Biochemist: The target is FlaF, a flagellar biosynthesis regulatory protein from Pseudomonadota. The site spans several helices and their adjoining loops.

Its sequence is: MMQGANAYAKVARSALSPREAEAAVLLKAAGRLQAFSGQELSSSAGLNEALMFNQKVWTILAGAVADPTNPLPDEIRQNVTNIAVYVFRTIIDVMIEPSARKLDALVSLNHHLAAGLQGSPVPSAS

The starting minibinder, 65 residues long, is: TEFEKVLKEMNENMKELKEVQEEAEESGEDLSEEIEKLVNKQARMLGYLARESGIYLFYNIYFLA

Predicted structure:
Amino acid sequence: MMQGANAYAKVARSALSPREAEAAVLLKAAGRLQAFSGQELSSSAGLNEALMFNQKVWTILAGAVADPTNPLPDEIRQNVTNIAVYVFRTIIDVMIEPSARKLDALVSLNHHLAAGLQGSPVPSAS
Amino acid sequence: TEFEKVLKEMNENMKELKEVQEEAEESGEDLSEEIEKLVNKQARMLGYLARESGIYLFYNIYFLA
Repeated sequence: MMQGANAYAKVARSALSPREAEAAVLLKAAGRLQAFSGQELSSSAGLNEALMFNQKVWTILAGAVADPTNPLPDEIRQNVTNIAVYVFRTIIDVMIEPSARKLDALVSLNHHLAAGLQGSPVPSAS
Repeated sequence: TEFEKVLKEMNENMKELKEVQEEAEESGEDLSEEIEKLVNKQARMLGYLARESGIYLFYNIYFLA
């Protein structure tokens, strides 16, 4: 708690709120992957670097919800874990054999999670 | 109540996702489009529920931003 408060203070009002930072990281990972989406798709150091960044993001997320002190409800924690497994498998598949469909699926998933985190202040949020 | 409605829908979506994943493995049928739709919906609801709870998904996210 104390450690999070210091990081929170640095992010909250100077550059990005913690919620905005969460969405921004997901969108950054998606954007790096999306750069390869409309192009000839082949294995490359650039593609692998983008995939590894997304893997790091999801590894941190999965680790955070695996922590028993995490205040998120068990249903949410289990859902994050389930999605993370899907993400890790898909990343490995693209590294082994680049696939436009699977790359797009990773981009879409990050966009959906980020959109949910940012919440539409309208219409469904309230 | 909105939180509760979305939580219930997320749980139902998770059950469907598990069923579709199991069916794909057992049958060998390519259900990846259906799985992608369910996973995207799950991720959207997950983000929404985290926002509404006021609980952050990441600790120390600052290093990645």

Structural biologist: The binder meets it with three helices and a loop. All structures and binding effects here are computed, not measured, and may be mistaken.

Biochemist: In the model, do the binder substitutions Val39Ala/Ala65Ile tighten or loosen the complex?

Structural biologist: They tighten it. Ala65 only grazes the target, whereas Ile65 rests against target Ala21, Ala24 and Val25. Ala39 keeps target Tyr86 but loses Leu109. Added nonpolar contact may explain the gain, though neither substitution is isolated. Both enter the parent sequence, the best design so far.

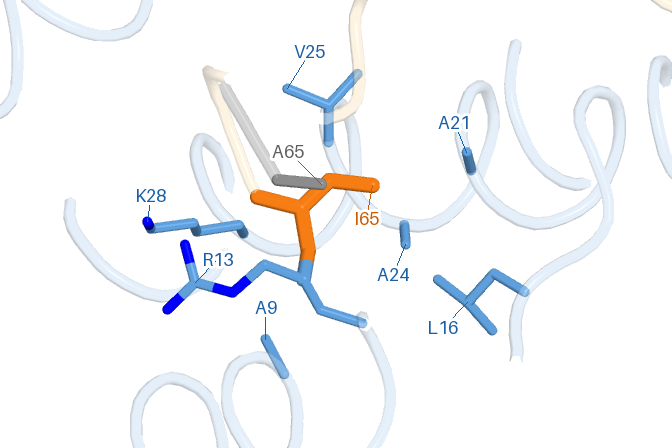
Ala65Ile near target Ala21, Ala24 and Val25, with the old side chain gray, the new orange and target residues blue. Each close-up shows one of several predicted models, with close polar atoms joined by dashes; only those that persist from model to model count as bonds in the text.

Biochemist: Is Arg44Lys/Leu46Val predicted to improve on the parent sequence?

Structural biologist: No, roughly equal, so the parent stays. Lys44 loses arginine's hydrogen bonds to target His112 but makes one to the Pro121 backbone. Val46 trades target Asn79 and Val80 for Leu113. These exchanges may balance.

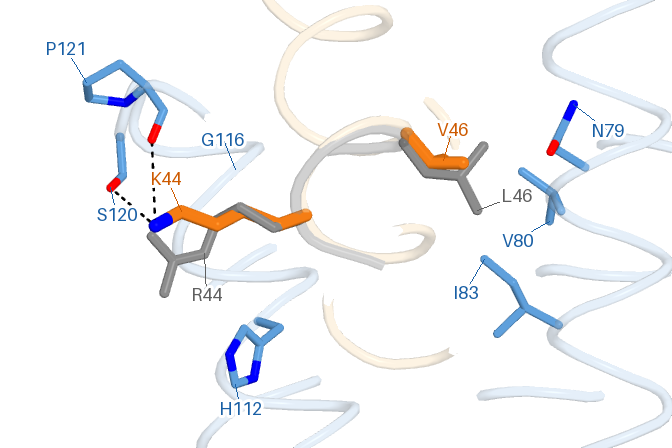
Arg44Lys/Leu46Val near target Val80, Ile83, His112 and Pro121.

Biochemist: Should I expect Met14Glu/Lys41Met/Leu57Ile to boost binding?

Structural biologist: No, expect no change. Glu14 adds a hydrogen bond to target Asn82, while Met41 loses target Val122. Like leucine, Ile57 touches target Leu61 and Leu117, suggesting that either suits this hydrophobic patch.

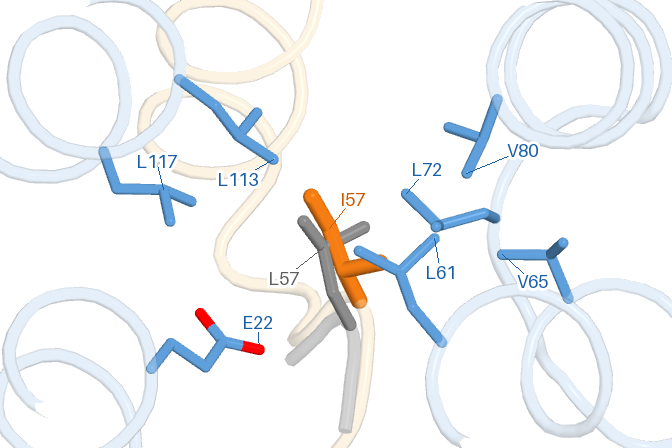
Leu57Ile among target Glu22, Leu61 and Leu117.

Biochemist: Tighter or looser predicted binding after Met10Glu/Asn40Thr/Tyr56Arg?

Structural biologist: Looser. Glu10 loses target Ile76 and brings a negative charge near Glu75. Thr40 drops a hydrogen bond to the target's Leu109 backbone, and Arg56 keeps target Pro18 but loses Arg19 and Glu22. Repulsion and lost contacts could both contribute.

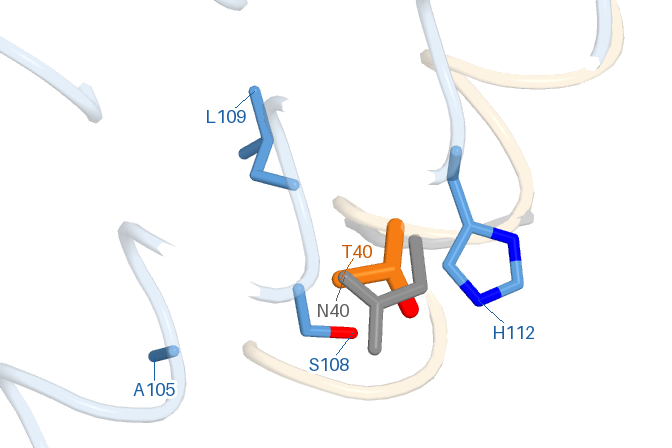
Asn40Thr beside target Ser108, Leu109 and His112.

Biochemist: Does Met10Trp/Leu17Trp/Arg51Met tighten or loosen the modelled complex?

Structural biologist: It loosens it. Both tryptophans add contacts, but Met51 loses arginine's hydrogen bond to the target's Leu117 backbone and its contact with Gln118 and Gly119. Methionine cannot donate that bond, and extra bulk elsewhere apparently fails to compensate.

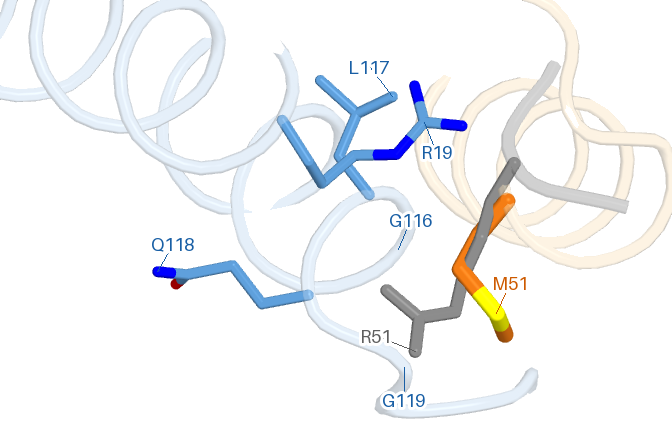
Arg51Met beside target Leu117, Gln118 and Gly119.

Biochemist: Is Leu7Met/Asn40Thr/Ile65Tyr a predicted improvement?

Structural biologist: No, a step backward. Met7 adds target Ile76, but Thr40 again loses its hydrogen bond. Tyr65 only brushes target Ala21 and Val25, where isoleucine sits closely, so the ring may fit poorly.

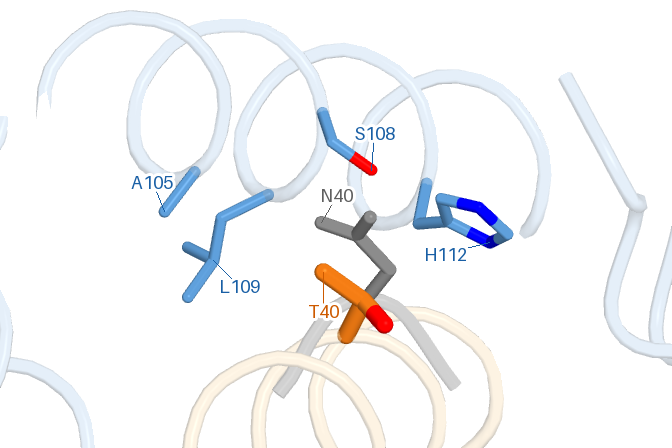
Asn40Thr near target Ala105, Ser108, Leu109 and His112.

Biochemist: Should I expect stronger binding from Tyr48His/Arg51Trp/Phe58Lys?

Structural biologist: No, expect a decline. His48 keeps the backbone hydrogen bond with target Gly116, but Trp51 loses the bond to target Leu117. Lys58 gives up phenylalanine's packing against target Glu22, Val57 and Leu61, plausibly because charge suits that largely nonpolar spot poorly.

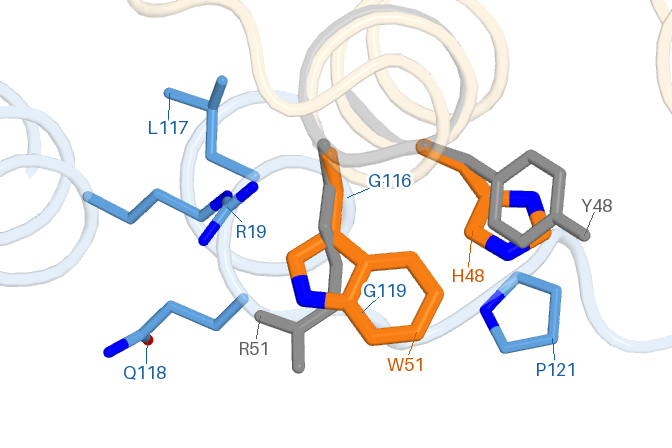
Tyr48His/Arg51Trp near target Arg19, Gly116, Leu117 and Pro121.

Biochemist: Tighter or looser in the model after Glu36Asn/Tyr62Val/Ile65Leu?

Structural biologist: Neither, really. Leu65 preserves isoleucine's contacts. Asn36 loses the salt bridge to target Arg101, but binder Asp30 forms one, perhaps compensating. Val62 loses tyrosine's contacts with target Leu16, Ser17 and Ala21 at no evident net cost.

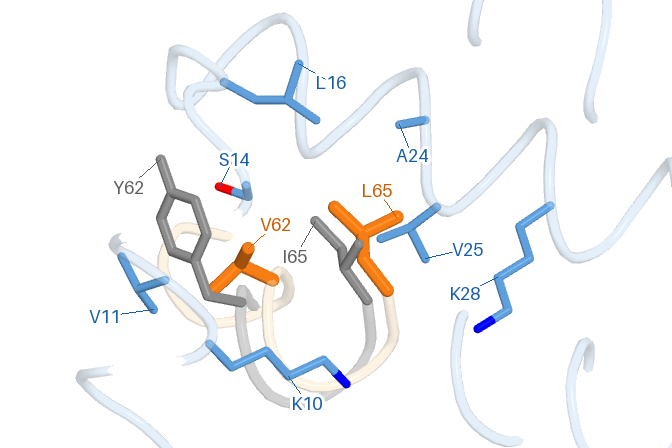
Tyr62Val/Ile65Leu near target Leu16, Ala24, Val25 and Lys28.

Biochemist: Does Asn11Ser/Lys18Asp/Phe58Tyr tighten or loosen the computed complex?

Structural biologist: It loosens it. Ser11 hydrogen-bonds to target Glu75 instead of Asn79, and Asp18 loses target Asn82. Tyr58 gains a hydrogen bond to the target's Glu22 backbone but loses Val57. Its hydroxyl may be unwelcome, though any of the three could be responsible.

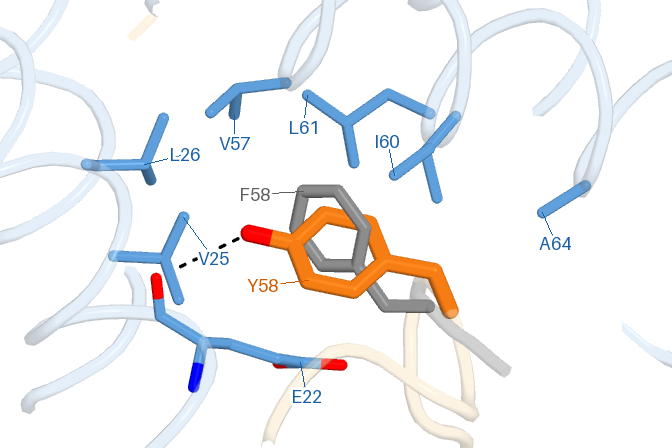
Phe58Tyr among target Glu22, Val57 and Leu61.

Biochemist: Is Met10His/Met14Tyr/Arg51Asn predicted to beat the parent sequence?

Structural biologist: No, it is a step backward. Tyr14 adds target Gln78, but His10 loses target Ile76. The shorter Asn51 bonds to target Arg19 instead of the Leu117 backbone. Each replacement of binder Arg51 so far loses that bond, suggesting it matters, although none comes alone.

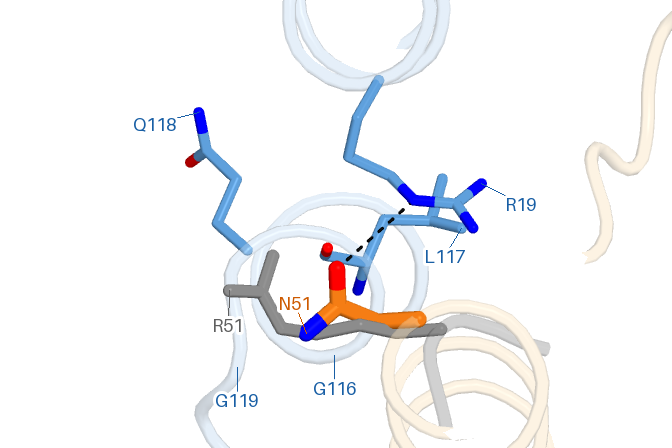
Arg51Asn near target Arg19, Leu117 and Gln118.

Biochemist: Should I expect Tyr48Pro/Phe58Asp/Tyr62Met to boost binding?

Structural biologist: No, expect a large decline. Asp58 loses the ring's packing and the backbone hydrogen bond to target Glu22. Pro48, lacking an amide hydrogen, loses the bond to target Gly116 and may strain its helix. Met62 retains only target Ala21. Several anchors seem to fail together.

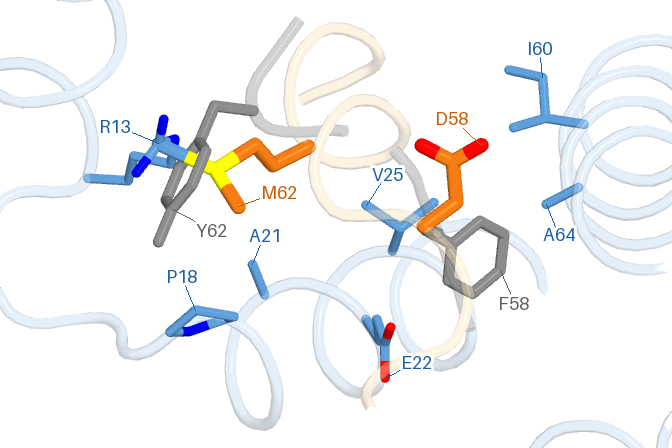
Phe58Asp/Tyr62Met near target Ala21, Glu22 and Ile60.

Biochemist: Tighter or looser predicted binding after Gln21Met/Leu49His/Tyr56Met?

Structural biologist: Neither, really. Met21 stays at the fringe, and His49 makes fuller contact with target Ile76. Met56 keeps tyrosine's contacts with target Pro18, Arg19 and Glu22, so a ring appears unnecessary there.

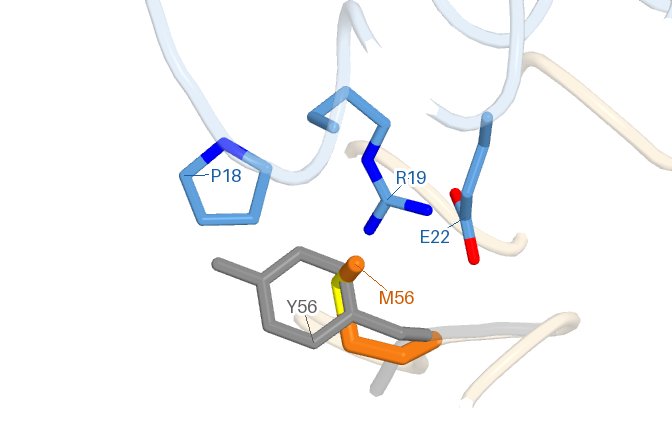
Tyr56Met beside target Pro18, Arg19 and Glu22.

Biochemist: In the model, does Leu46Tyr/Tyr48Trp/Leu57Glu tighten or loosen the complex?

Structural biologist: It loosens it. Tyr46 still finds hydrophobic partners, and Trp48 keeps the backbone bond. Glu57 hydrogen-bonds to target Asn70 but abandons Glu22, Leu61 and Leu117. A carboxylate is probably a poor match for those leucines.

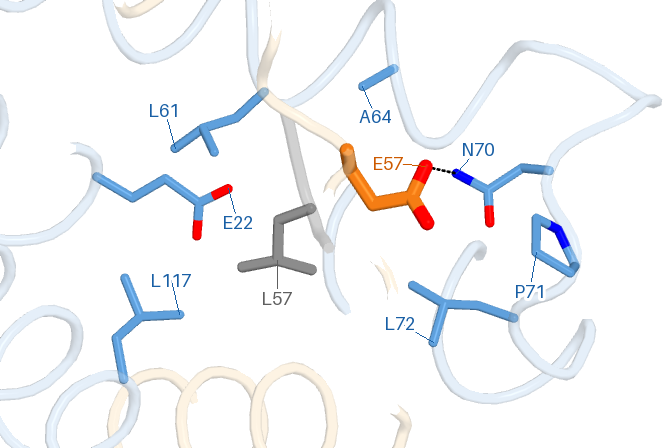
Leu57Glu among target Glu22, Leu61, Asn70 and Leu117.

Biochemist: Is Met14Asp/Gly54Asp/Tyr62Gln predicted to be an improvement?

Structural biologist: No, roughly equal. Asp14 keeps target Asn79 and hydrogen-bonds to Asn82, while Asp54, like glycine, hardly meets target Arg19. Gln62 only skims target Leu16 and Ala21, again suggesting that tyrosine's contacts are dispensable.

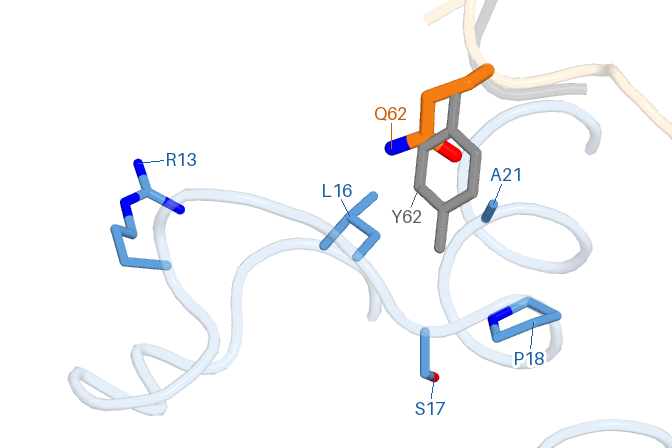
Tyr62Gln near target Leu16, Ser17 and Ala21.

Biochemist: Should I expect a boost from Ala43Gly/Leu46Ile/Ile55Ala?

Structural biologist: Yes, a boost is predicted. Ile46 keeps target Asn79, Val80 and Ile83 and adds Leu113, perhaps fitting that surface better. Ala55 retains isoleucine's partners, while Gly43 largely loses contact with target Leu109, His112 and Leu113, so the contacts explain the gain only partly. This variant becomes the parent sequence.

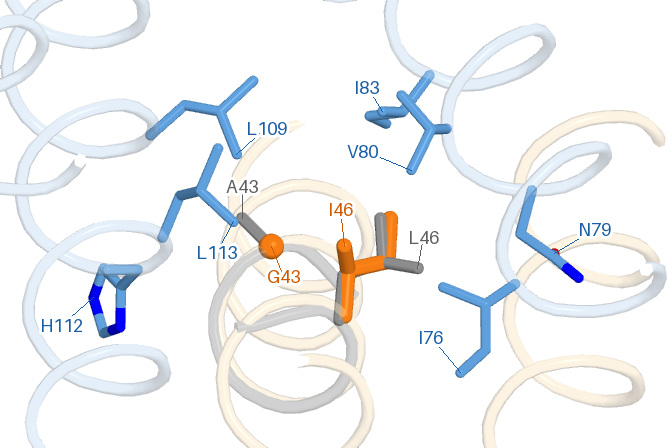
Ala43Gly/Leu46Ile near target Val80, Ile83, Leu109 and Leu113.

Biochemist: Tighter or looser computed binding after Arg44Tyr/Ala50Val/Ile61Ala?

Structural biologist: Tighter. Tyr44 gives up arginine's hydrogen bonds but lies across target His112, Ala115, Gly116, Pro121 and Val122, bonding to the Ser120 backbone. Val50 trades a backbone bond to target Arg19 for packing against Leu72 and Leu117. Ala61 loses target Val25. Broader packing may outweigh the losses, and all three carry forward.

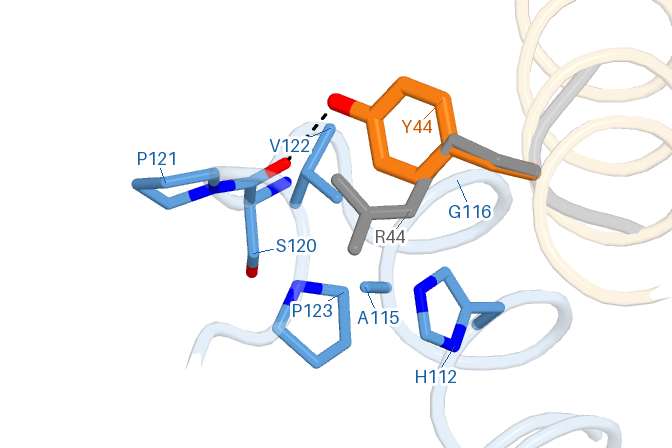
Arg44Tyr beside target His112, Ala115, Ser120 and Pro121.

Biochemist: Does Tyr44His/Tyr62Ile tighten or loosen the complex?

Structural biologist: Neither; modelled binding is about unchanged. His44 keeps target His112, Ala115 and Gly116 but exchanges Ser120, Pro121 and Val122 for Pro123. Ile62 shifts from target Leu16 and Pro18 toward Glu22 and Val25. The smaller ring may suffice, or the effects may cancel.

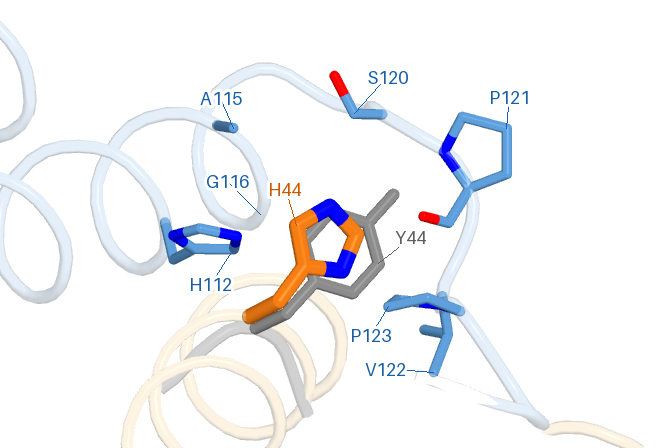
Tyr44His beside target His112, Ala115, Gly116 and Pro123.

Biochemist: Is Glu22Lys/Ala55Leu/Tyr62Ile predicted to improve on the parent sequence?

Structural biologist: Yes, an improvement. Leu55 reaches target Pro71 as well as Leu72, plausibly covering that nonpolar loop better than alanine. Ile62 settles on target Ala21 and Val25. Binder position 22 has no stable target contact before or after. All three are kept, with individual credit unresolved.

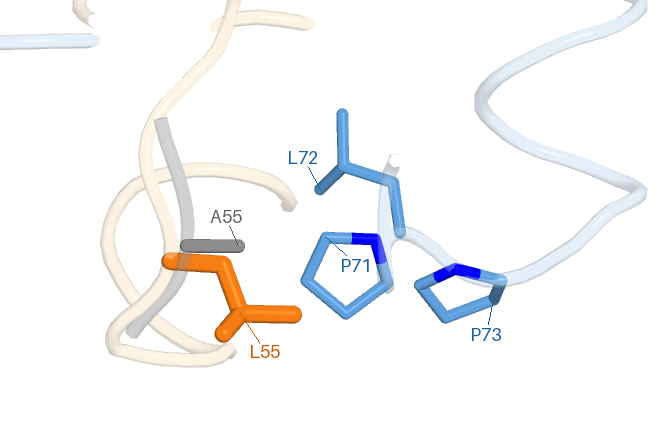
Ala55Leu beside target Pro71, Leu72 and Pro73.

Biochemist: Should I expect Gln21Tyr/Ile46Ser/Val50Gln to boost binding?

Structural biologist: No, expect a steep decline. The variant cannot be placed reliably on the target, so its contacts are unknown. In the parent, Gln21 is peripheral, whereas Ile46 and Val50 cover target Leu72, Val80, Ile83, Leu113 and Leu117. Making both polar probably undermines that hydrophobic core.

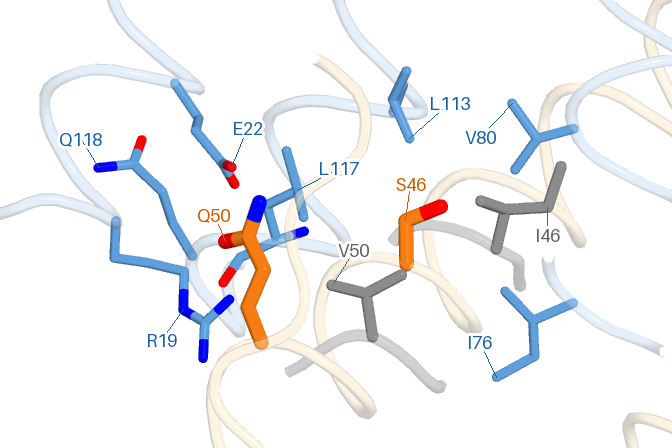
Ile46Ser/Val50Gln laid onto the parent's pose, near target Val80, Leu113 and Leu117.

Biochemist: Which design is best overall?

Structural biologist: The parent sequence that includes Glu22Lys/Ala55Leu/Tyr62Ile. It is predicted to bind far better than the start, with a confidently modelled interface: TEFEKVLKEMNENMKELKEVQKEAEESGEDLSEEIEKLANKQGYMIGYLVRESGLYLFYNAIFLI

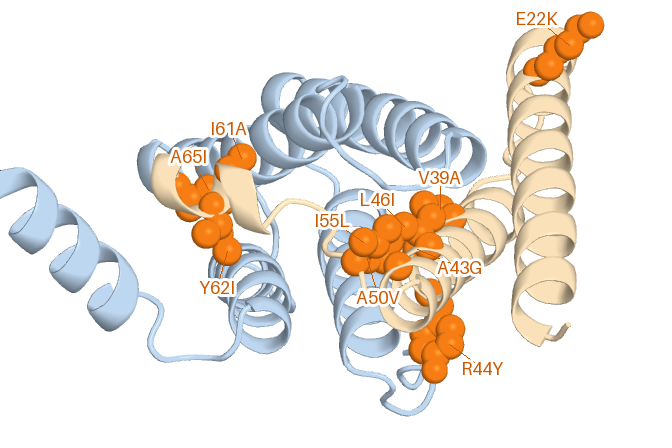
The final complex, with the target pale blue, the binder pale orange and side chains differing from the start as orange spheres.

Biochemist: What does this target want from a binder?

Structural biologist: The predictions favor a hydrophobic center, though grouped substitutions make each preference an inference. Binder Ile46, Val50, Leu55 and Leu57 supply aliphatic side chains for the target's nonpolar surface, and Phe58 adds a ring against target Leu61. The backbone at binder positions 57 and 58 hydrogen-bonds to target Glu22.

Around that center, they favor a ring at binder 44 against target His112, Asn40 and Arg51 for hydrogen bonds to the target backbone, and isoleucine or leucine at binder 65 beside target Val25. Binder positions 14 and 62 appear tolerant. The predictions argue against charge at binder 57 or 58, making 46 and 50 both polar, proline at 48, and an acid at 10 beside target Glu75.